# Fitting a nanobody to a helical face of a coral helicase-like protein

How can one binder cover exposed hydrophobic side chains while satisfying the charged and polar groups between them? That is the problem posed by this mostly helical site on Werner syndrome ATP-dependent helicase-like isoform X2 from Orbicella faveolata.

The target sequence, which may be one domain of the protein: MPAATQHKPVIDKKELELQGSLYSTLMRLRTELSHSLDCPPYMIATNKILLDIAKHRPTTTGSLLKVDGVSERQCERFGEQLVNCVATFCKENELDADMFKDQTDSGNATDTKVIFSVL

The starting binder, a nanobody (VHH): QVQLVESGGGLAKPGGSLRLSCVATGTIFKLLFMGWYRQAPGKDRELVAEINNDGTTFYADSVKGRFTISRDDAKNAVYLQMSDLKSEDTAVYYCNILAIVEVDDDLDLGLYWGQGTRVTVSS

Co-folded model of the target and the binder:
Amino acid sequence: MPAATQHKPVIDKKELELQGSLYSTLMRLRTELSHSLDCPPYMIATNKILLDIAKHRPTTTGSLLKVDGVSERQCERFGEQLVNCVATFCKENELDADMFKDQTDSGNATDTKVIFSVL
Amino acid sequence: QVQLVESGGGLAKPGGSLRLSCVATGTIFKLLFMGWYRQAPGKDRELVAEINNDGTTFYADSVKGRFTISRDDAKNAVYLQMSDLKSEDTAVYYCNILAIVEVDDDLDLGLYWGQGTRVTVSS
């Protein structure tokens, strides 16, 4: 019974802190876009969407559309600014980008491979 | 579970001051980001001020020089000192935090909102 076979994925504390830093950077970007484009912040992205962007780190408008709740219109209007911000942050901090789960689980809850649900 | 409780709202006259407090309770490993938002009648919720775990702050242009955000990590608390209040500051103010929380035996990010505290500024 080798308990050393801990297969459970472990999120590094440093990784979580970097996700938080990216979230804060995206919050500032949203404020700047809201002001400069004279549009409500929610039309750019909700806080939930910004957190999911910080976790998945999309660097293309195509990968941004994979973030739950992002519409094609949001992506068309604001996508380049959002993904450029993410790409710059990831490059400066040597972070992996475009961290999306394989879609092989058709969304069935009994076979969902969500990193945090394993933890 | 994490819960946020805001307090310190109330009625103020133009030029007056109020201090908002937000205290977080629960299984919090580390507070990363804390902020204050507000929602005026008929308007969308907007960012007022934010403070990171390194103490870096950001303020909406409409409140710069009048509001000061601060944090007390020993109390898991964030504060908003509001000075030189104006009628346009009338809103429900919400505390929002991003934290590393304990879920079972692991860590995760959680995003939490308070229930809000009302600020009314009228002459």

Numbering is sequential along each chain and follows no antibody scheme. Every structure and binding effect here comes from computation, not experiment.

Initially, binder F33 and L98 lie against target Y23, while binder I100 and L109 cover target L16. Binder Y37 and N96 hydrogen bond to target N47, and binder K30 and E50 form salt bridges with target E17 and R28, respectively. Each design is made from the template, the best design so far, and compared with it.

## F to V at position 29, F to P at 33, L to E at 98

This design ranks far worse than the starting template and has no reliable pose. Previously, F29 in CDR1 touched target K13, F33 covered target Y23, S24 and M27, and L98 in CDR3 met target Y23 and L51. Proline may distort the backbone, and glutamate may bury a charge, but their effects cannot be separated.

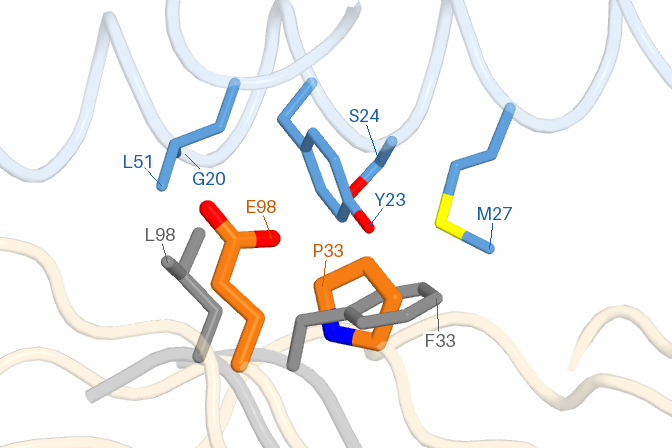
L to E at 98 and F to P at 33 near target Y23, M27 and L51, with old side chains gray, new ones orange and target residues blue. Dashes in these pictures mark polar contacts in a single prediction; the description keeps to bonds found in a majority of the models.

## F to D at position 29

Aspartate comes out ahead in the prediction and enters the template. Where phenylalanine only rested against target K13, D29 forms a salt bridge. A ring can cover lysine's carbon chain, but pairing with its charged tip appears to be worth more here.

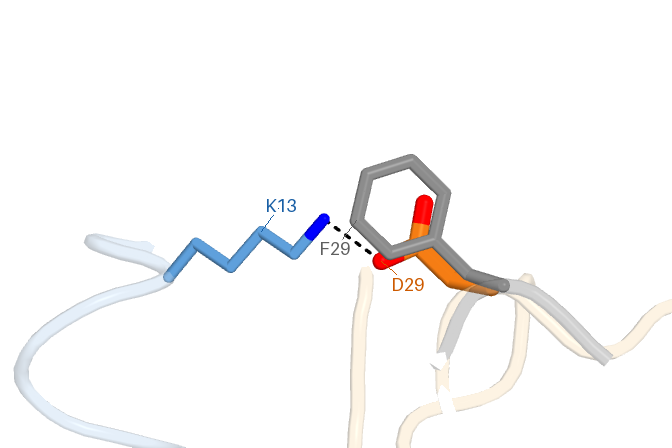
F to D at 29 beside target K13.

## L to R at position 107, D to N at 108, L to K at 109

These CDR3 mutations fall far behind and are dropped. In the template, L107 touches target K13, D108 pairs with target K55, and L109 spans target L16, Q19, L51 and K55. The mutant cannot be placed with confidence. Adding two positive charges and removing a negative one near two target lysines plausibly causes repulsion.

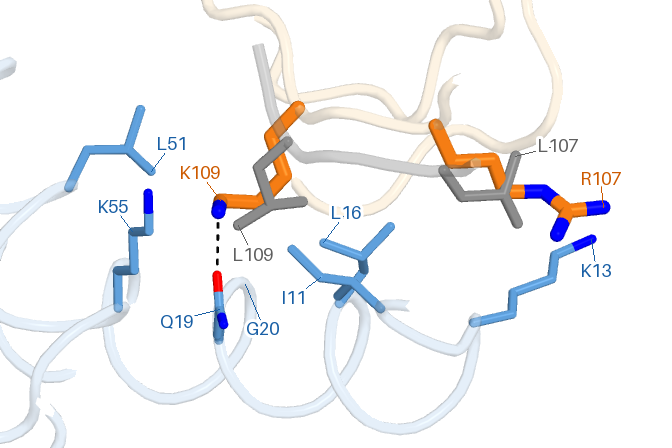
L to K at 109 and L to R at 107 near target K13, L16, L51 and K55.

## K to A at position 30

With alanine, the ranking is about the same, and the template keeps K30. This CDR1 position loses its salt bridge to target E17 and only grazes target K13. The bridge seems to add little, perhaps because water solvates the separated charges nearly as well.

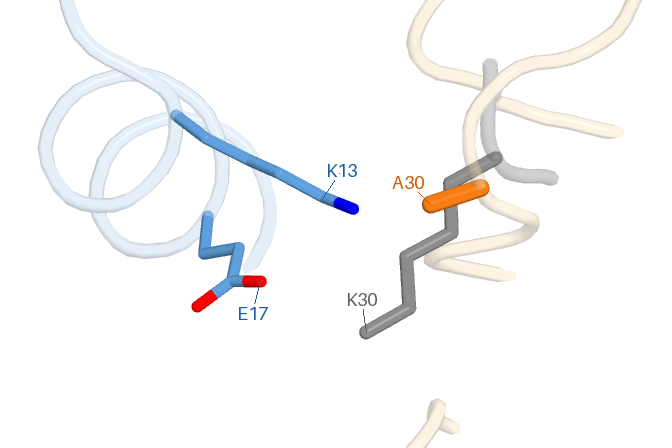
K to A at 30 with target K13 and E17.

## E to W at position 50, F to E at 58, L to W at 109

The design ranks worse, leaving the template unchanged. In CDR2, E50 scarcely reaches the target in this template, whereas W50 meets target S24 and R28. E58 touches R28 as phenylalanine did, without forming a salt bridge. W109 keeps leucine's partners, adds target A54 and hydrogen bonds to the target L16 backbone. However, the pose shifts and binder L111 leaves target N47, suggesting that the bulky rings fit at their neighbors' expense.

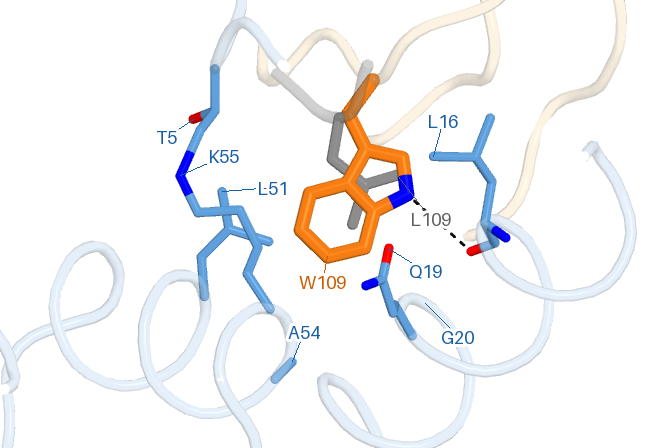
L to W at 109 among target L16, Q19, L51, A54 and K55.

## F to Y at position 33, L to D at 107, L to W at 111

This combination comes out far behind and is discarded. Y33 keeps target Y23 but trades S24 for M27. D107 turns a packing contact with target K13 into a salt bridge, and W111 in CDR3 adds target Y23 to N47 and L51. These contacts do not explain the large drop, although a shifted pose hints at crowding.

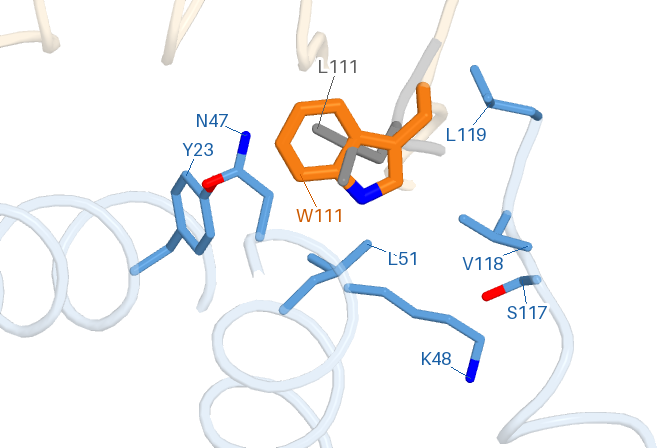
L to W at 111 near target Y23, N47, K48 and L51.

## L to Y at position 98

Tyrosine alone makes the design rank far worse, so leucine stays. L98 fits against target Y23 and L51, while the mutant has no dependable pose. The likely reason is too little room for a rigid ring with a polar tip.

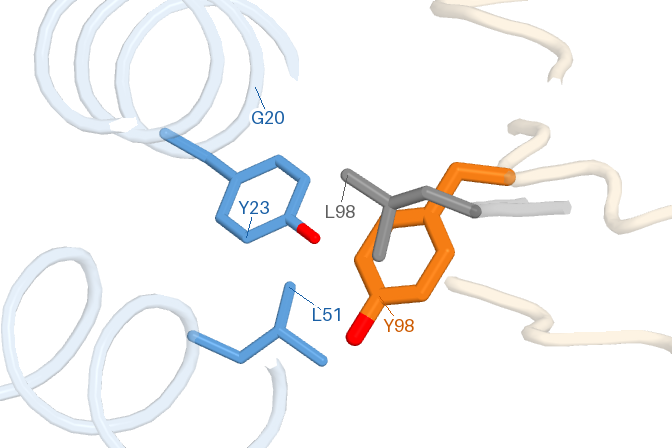
L to Y at 98 beside target G20, Y23 and L51.

## L to Q at position 32, F to N at 58

The pair ranks better, and both mutations join the template. In CDR1, L32 only brushed target L16, E17 and G20; Q32 lies against E17 and hydrogen bonds to its backbone. N58 gives up most of phenylalanine's contact with target R28, and binder L109 loses target L16. Glutamine's amide may suit this polar spot, but either mutation could account for the gain.

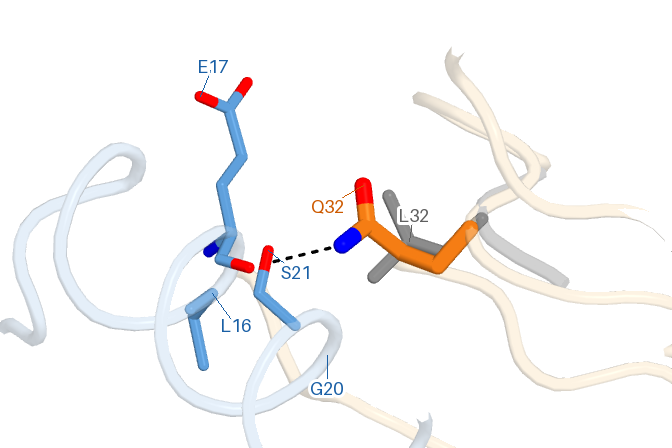
L to Q at 32 near target L16, E17, G20 and S21.

## F to H at position 33

Histidine comes out ahead and is carried forward. It preserves phenylalanine's contacts with target Y23, S24 and M27 and adds a hydrogen bond to S24, although binder K30 loses contact with target E17. A compact polar ring apparently suits a patch where a hydroxyl sits among hydrophobic groups.

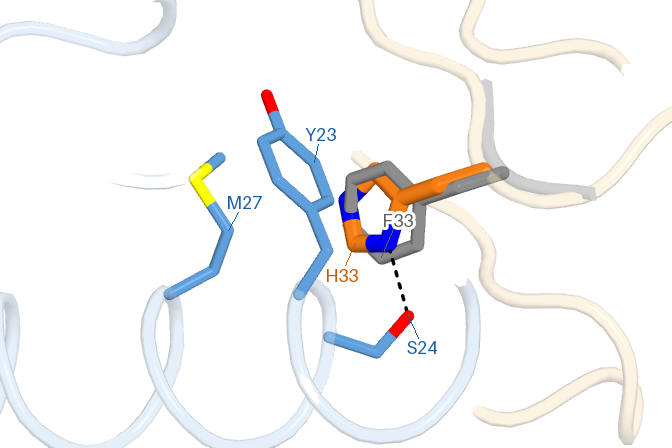
F to H at 33 against target Y23, S24 and M27.

## L to A at position 107

Shortening this side chain leaves the ranking essentially level, and the template retains leucine. L107 rested on target K13, whereas alanine just skims target L16. The lost packing seems to matter little.

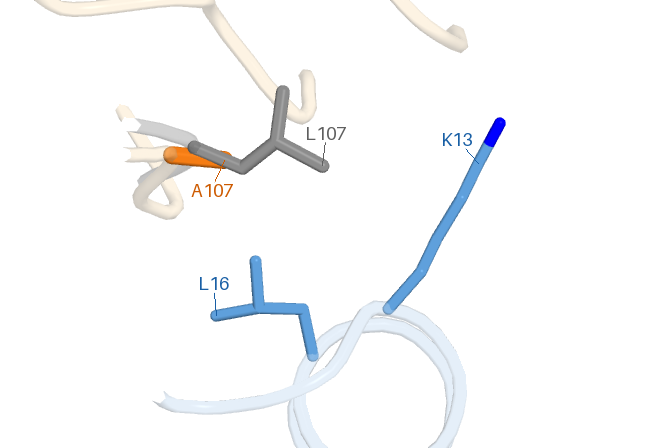
L to A at 107 with target K13 and L16.

## N to D at position 52, D to R at 54, L to V at 98

Together these rank better, giving a new template. In CDR2, position 52 remains in marginal contact with target S24 and R28, and position 54 has no steady partner before or after. V98 keeps target Y23 but releases target L51, which binder L111 now covers. The smaller valine may let CDR3 settle, although the two charge changes could also contribute.

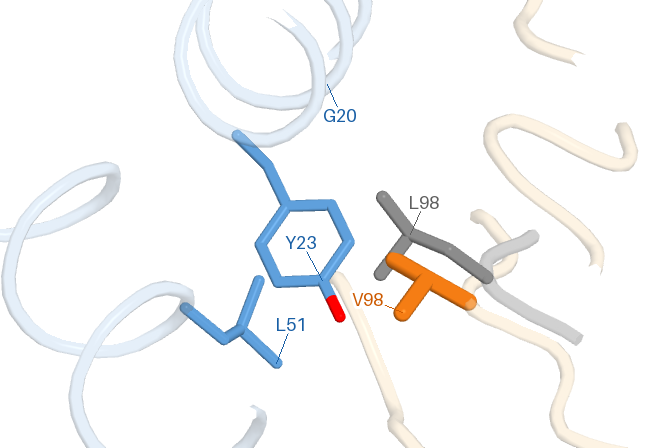
L to V at 98 near target G20, Y23 and L51.

## V to F at position 98, L to W at 107

The prediction puts this design far behind, and neither mutation is kept. F98 reaches target G20 and L51 as well as Y23, W107 switches from target L16 to K13, and binder L109 regains target L16. More contact need not mean better fit: as with tyrosine, a ring at 98 probably strains the interface, though W107 may share the blame.

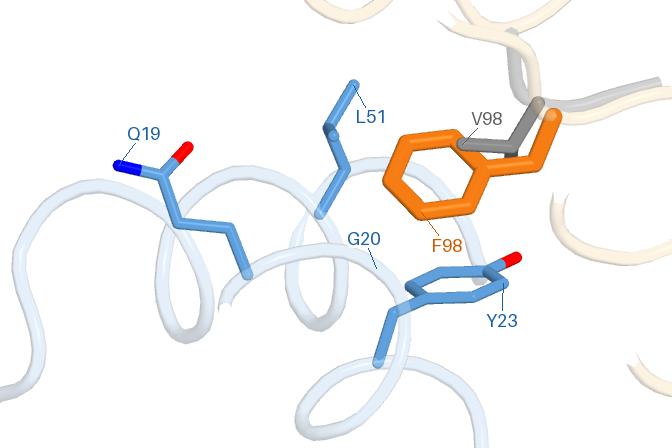
V to F at 98 among target Q19, G20, Y23 and L51.

## L to I at position 107

Isoleucine roughly ties with the template and is not adopted. It touches target I11 and K13 in addition to leucine's partner, target L16. Taken with alanine, this suggests that the size of an aliphatic side chain matters little here.

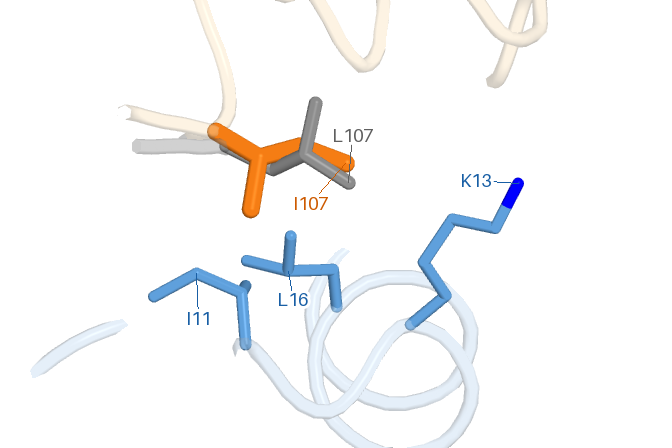
L to I at 107 beside target I11, K13 and L16.

## H to L at position 33, E to V at 50, V to I at 98

This more hydrophobic design ranks worse and is set aside. L33 keeps target Y23 and M27 but loses S24 and its hydrogen bond. Position 50 still grazes target M27, and 98 still meets target Y23. Binder N53 and N96 lose hydrogen bonds to target S21 and N47, while binder Q32 and D44 gain them to the target E17 backbone and Y42, and binder K30 regains target E17. The lost bonds may matter more than the new ones.

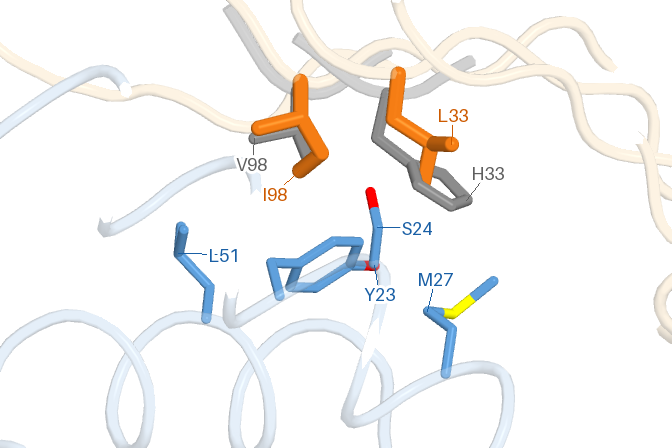
H to L at 33 and V to I at 98 near target Y23, S24, M27 and L51.

## T to E at position 56, V to W at 98, L to N at 111

The design comes out far behind, so the template stands. No trustworthy pose emerges. T56 in CDR2 hardly touched target R28, but V98 met target Y23 and L111 covered target N47 and L51. Tryptophan probably overfills position 98, while asparagine may remove useful hydrophobic cover.

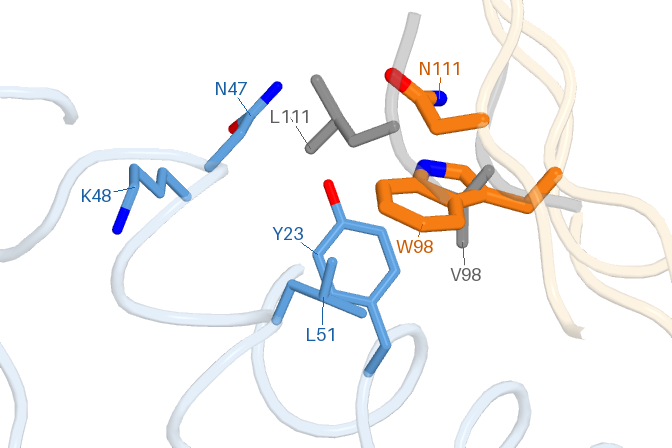
V to W at 98 and L to N at 111 near target Y23, N47 and L51.

## I to L at position 100, G to I at 110, L to F at 111

These CDR3 mutations rank far worse and are not retained. L100 keeps target L16 but exchanges E17 for K13. I110 finds no steady partner where glycine brushed target L51, and F111 holds L51 but moves from target N47 to K48. Binder N96 loses its hydrogen bond to target N47, and binder D29 its packing against target K13. Replacing flexible glycine and enlarging its neighbor may reshape the loop.

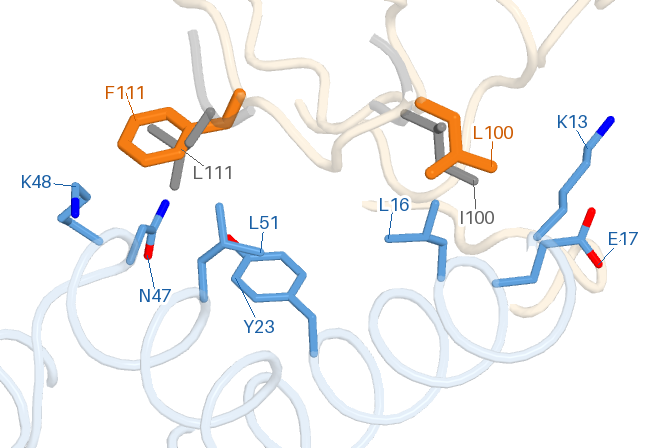
L to F at 111 and I to L at 100 near target K13, L16, N47, K48 and L51.

## What this target wants from a binder

The best design carries D29, Q32, H33, D52, R54, N58 and V98. It ranks far better than the start and has a confidently predicted interface.

Its sequence: QVQLVESGGGLAKPGGSLRLSCVATGTIDKLQHMGWYRQAPGKDRELVAEIDNRGTTNYADSVKGRFTISRDDAKNAVYLQMSDLKSEDTAVYYCNIVAIVEVDDDLDLGLYWGQGTRVTVSS

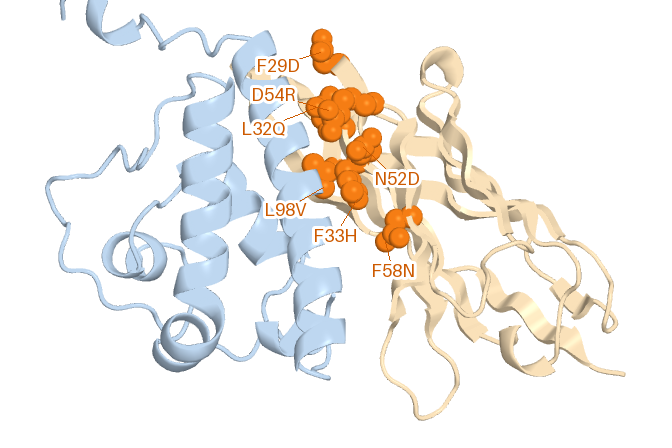
The final complex, with the target pale blue, the binder pale orange and side chains that differ from the start as orange spheres.

At the center, the predictions favor compact side chains: a polar ring at binder position 33 that covers target Y23 and M27 while bonding to S24, and a small aliphatic residue at 98 against Y23. Binder I100, L109 and L111 supply hydrophobic cover for target L16 and L51.

Around that core, they favor matched polar groups. Binder D29 and D108 pair with target K13 and K55, binder Y37 and N96 hydrogen bond to target N47, and binder N53 bonds to target S21. Binder Q32 ends up against target G20, so its backbone hydrogen bond is not a constant feature. Binder positions 30 and 107 each tolerate alanine.

The predictions argue against aromatic residues at binder position 98. Less certainly, because the mutations came in groups, they disfavor positive charges at 107 and 109, large rings at 109 or 111, and changes that cost contact with target N47.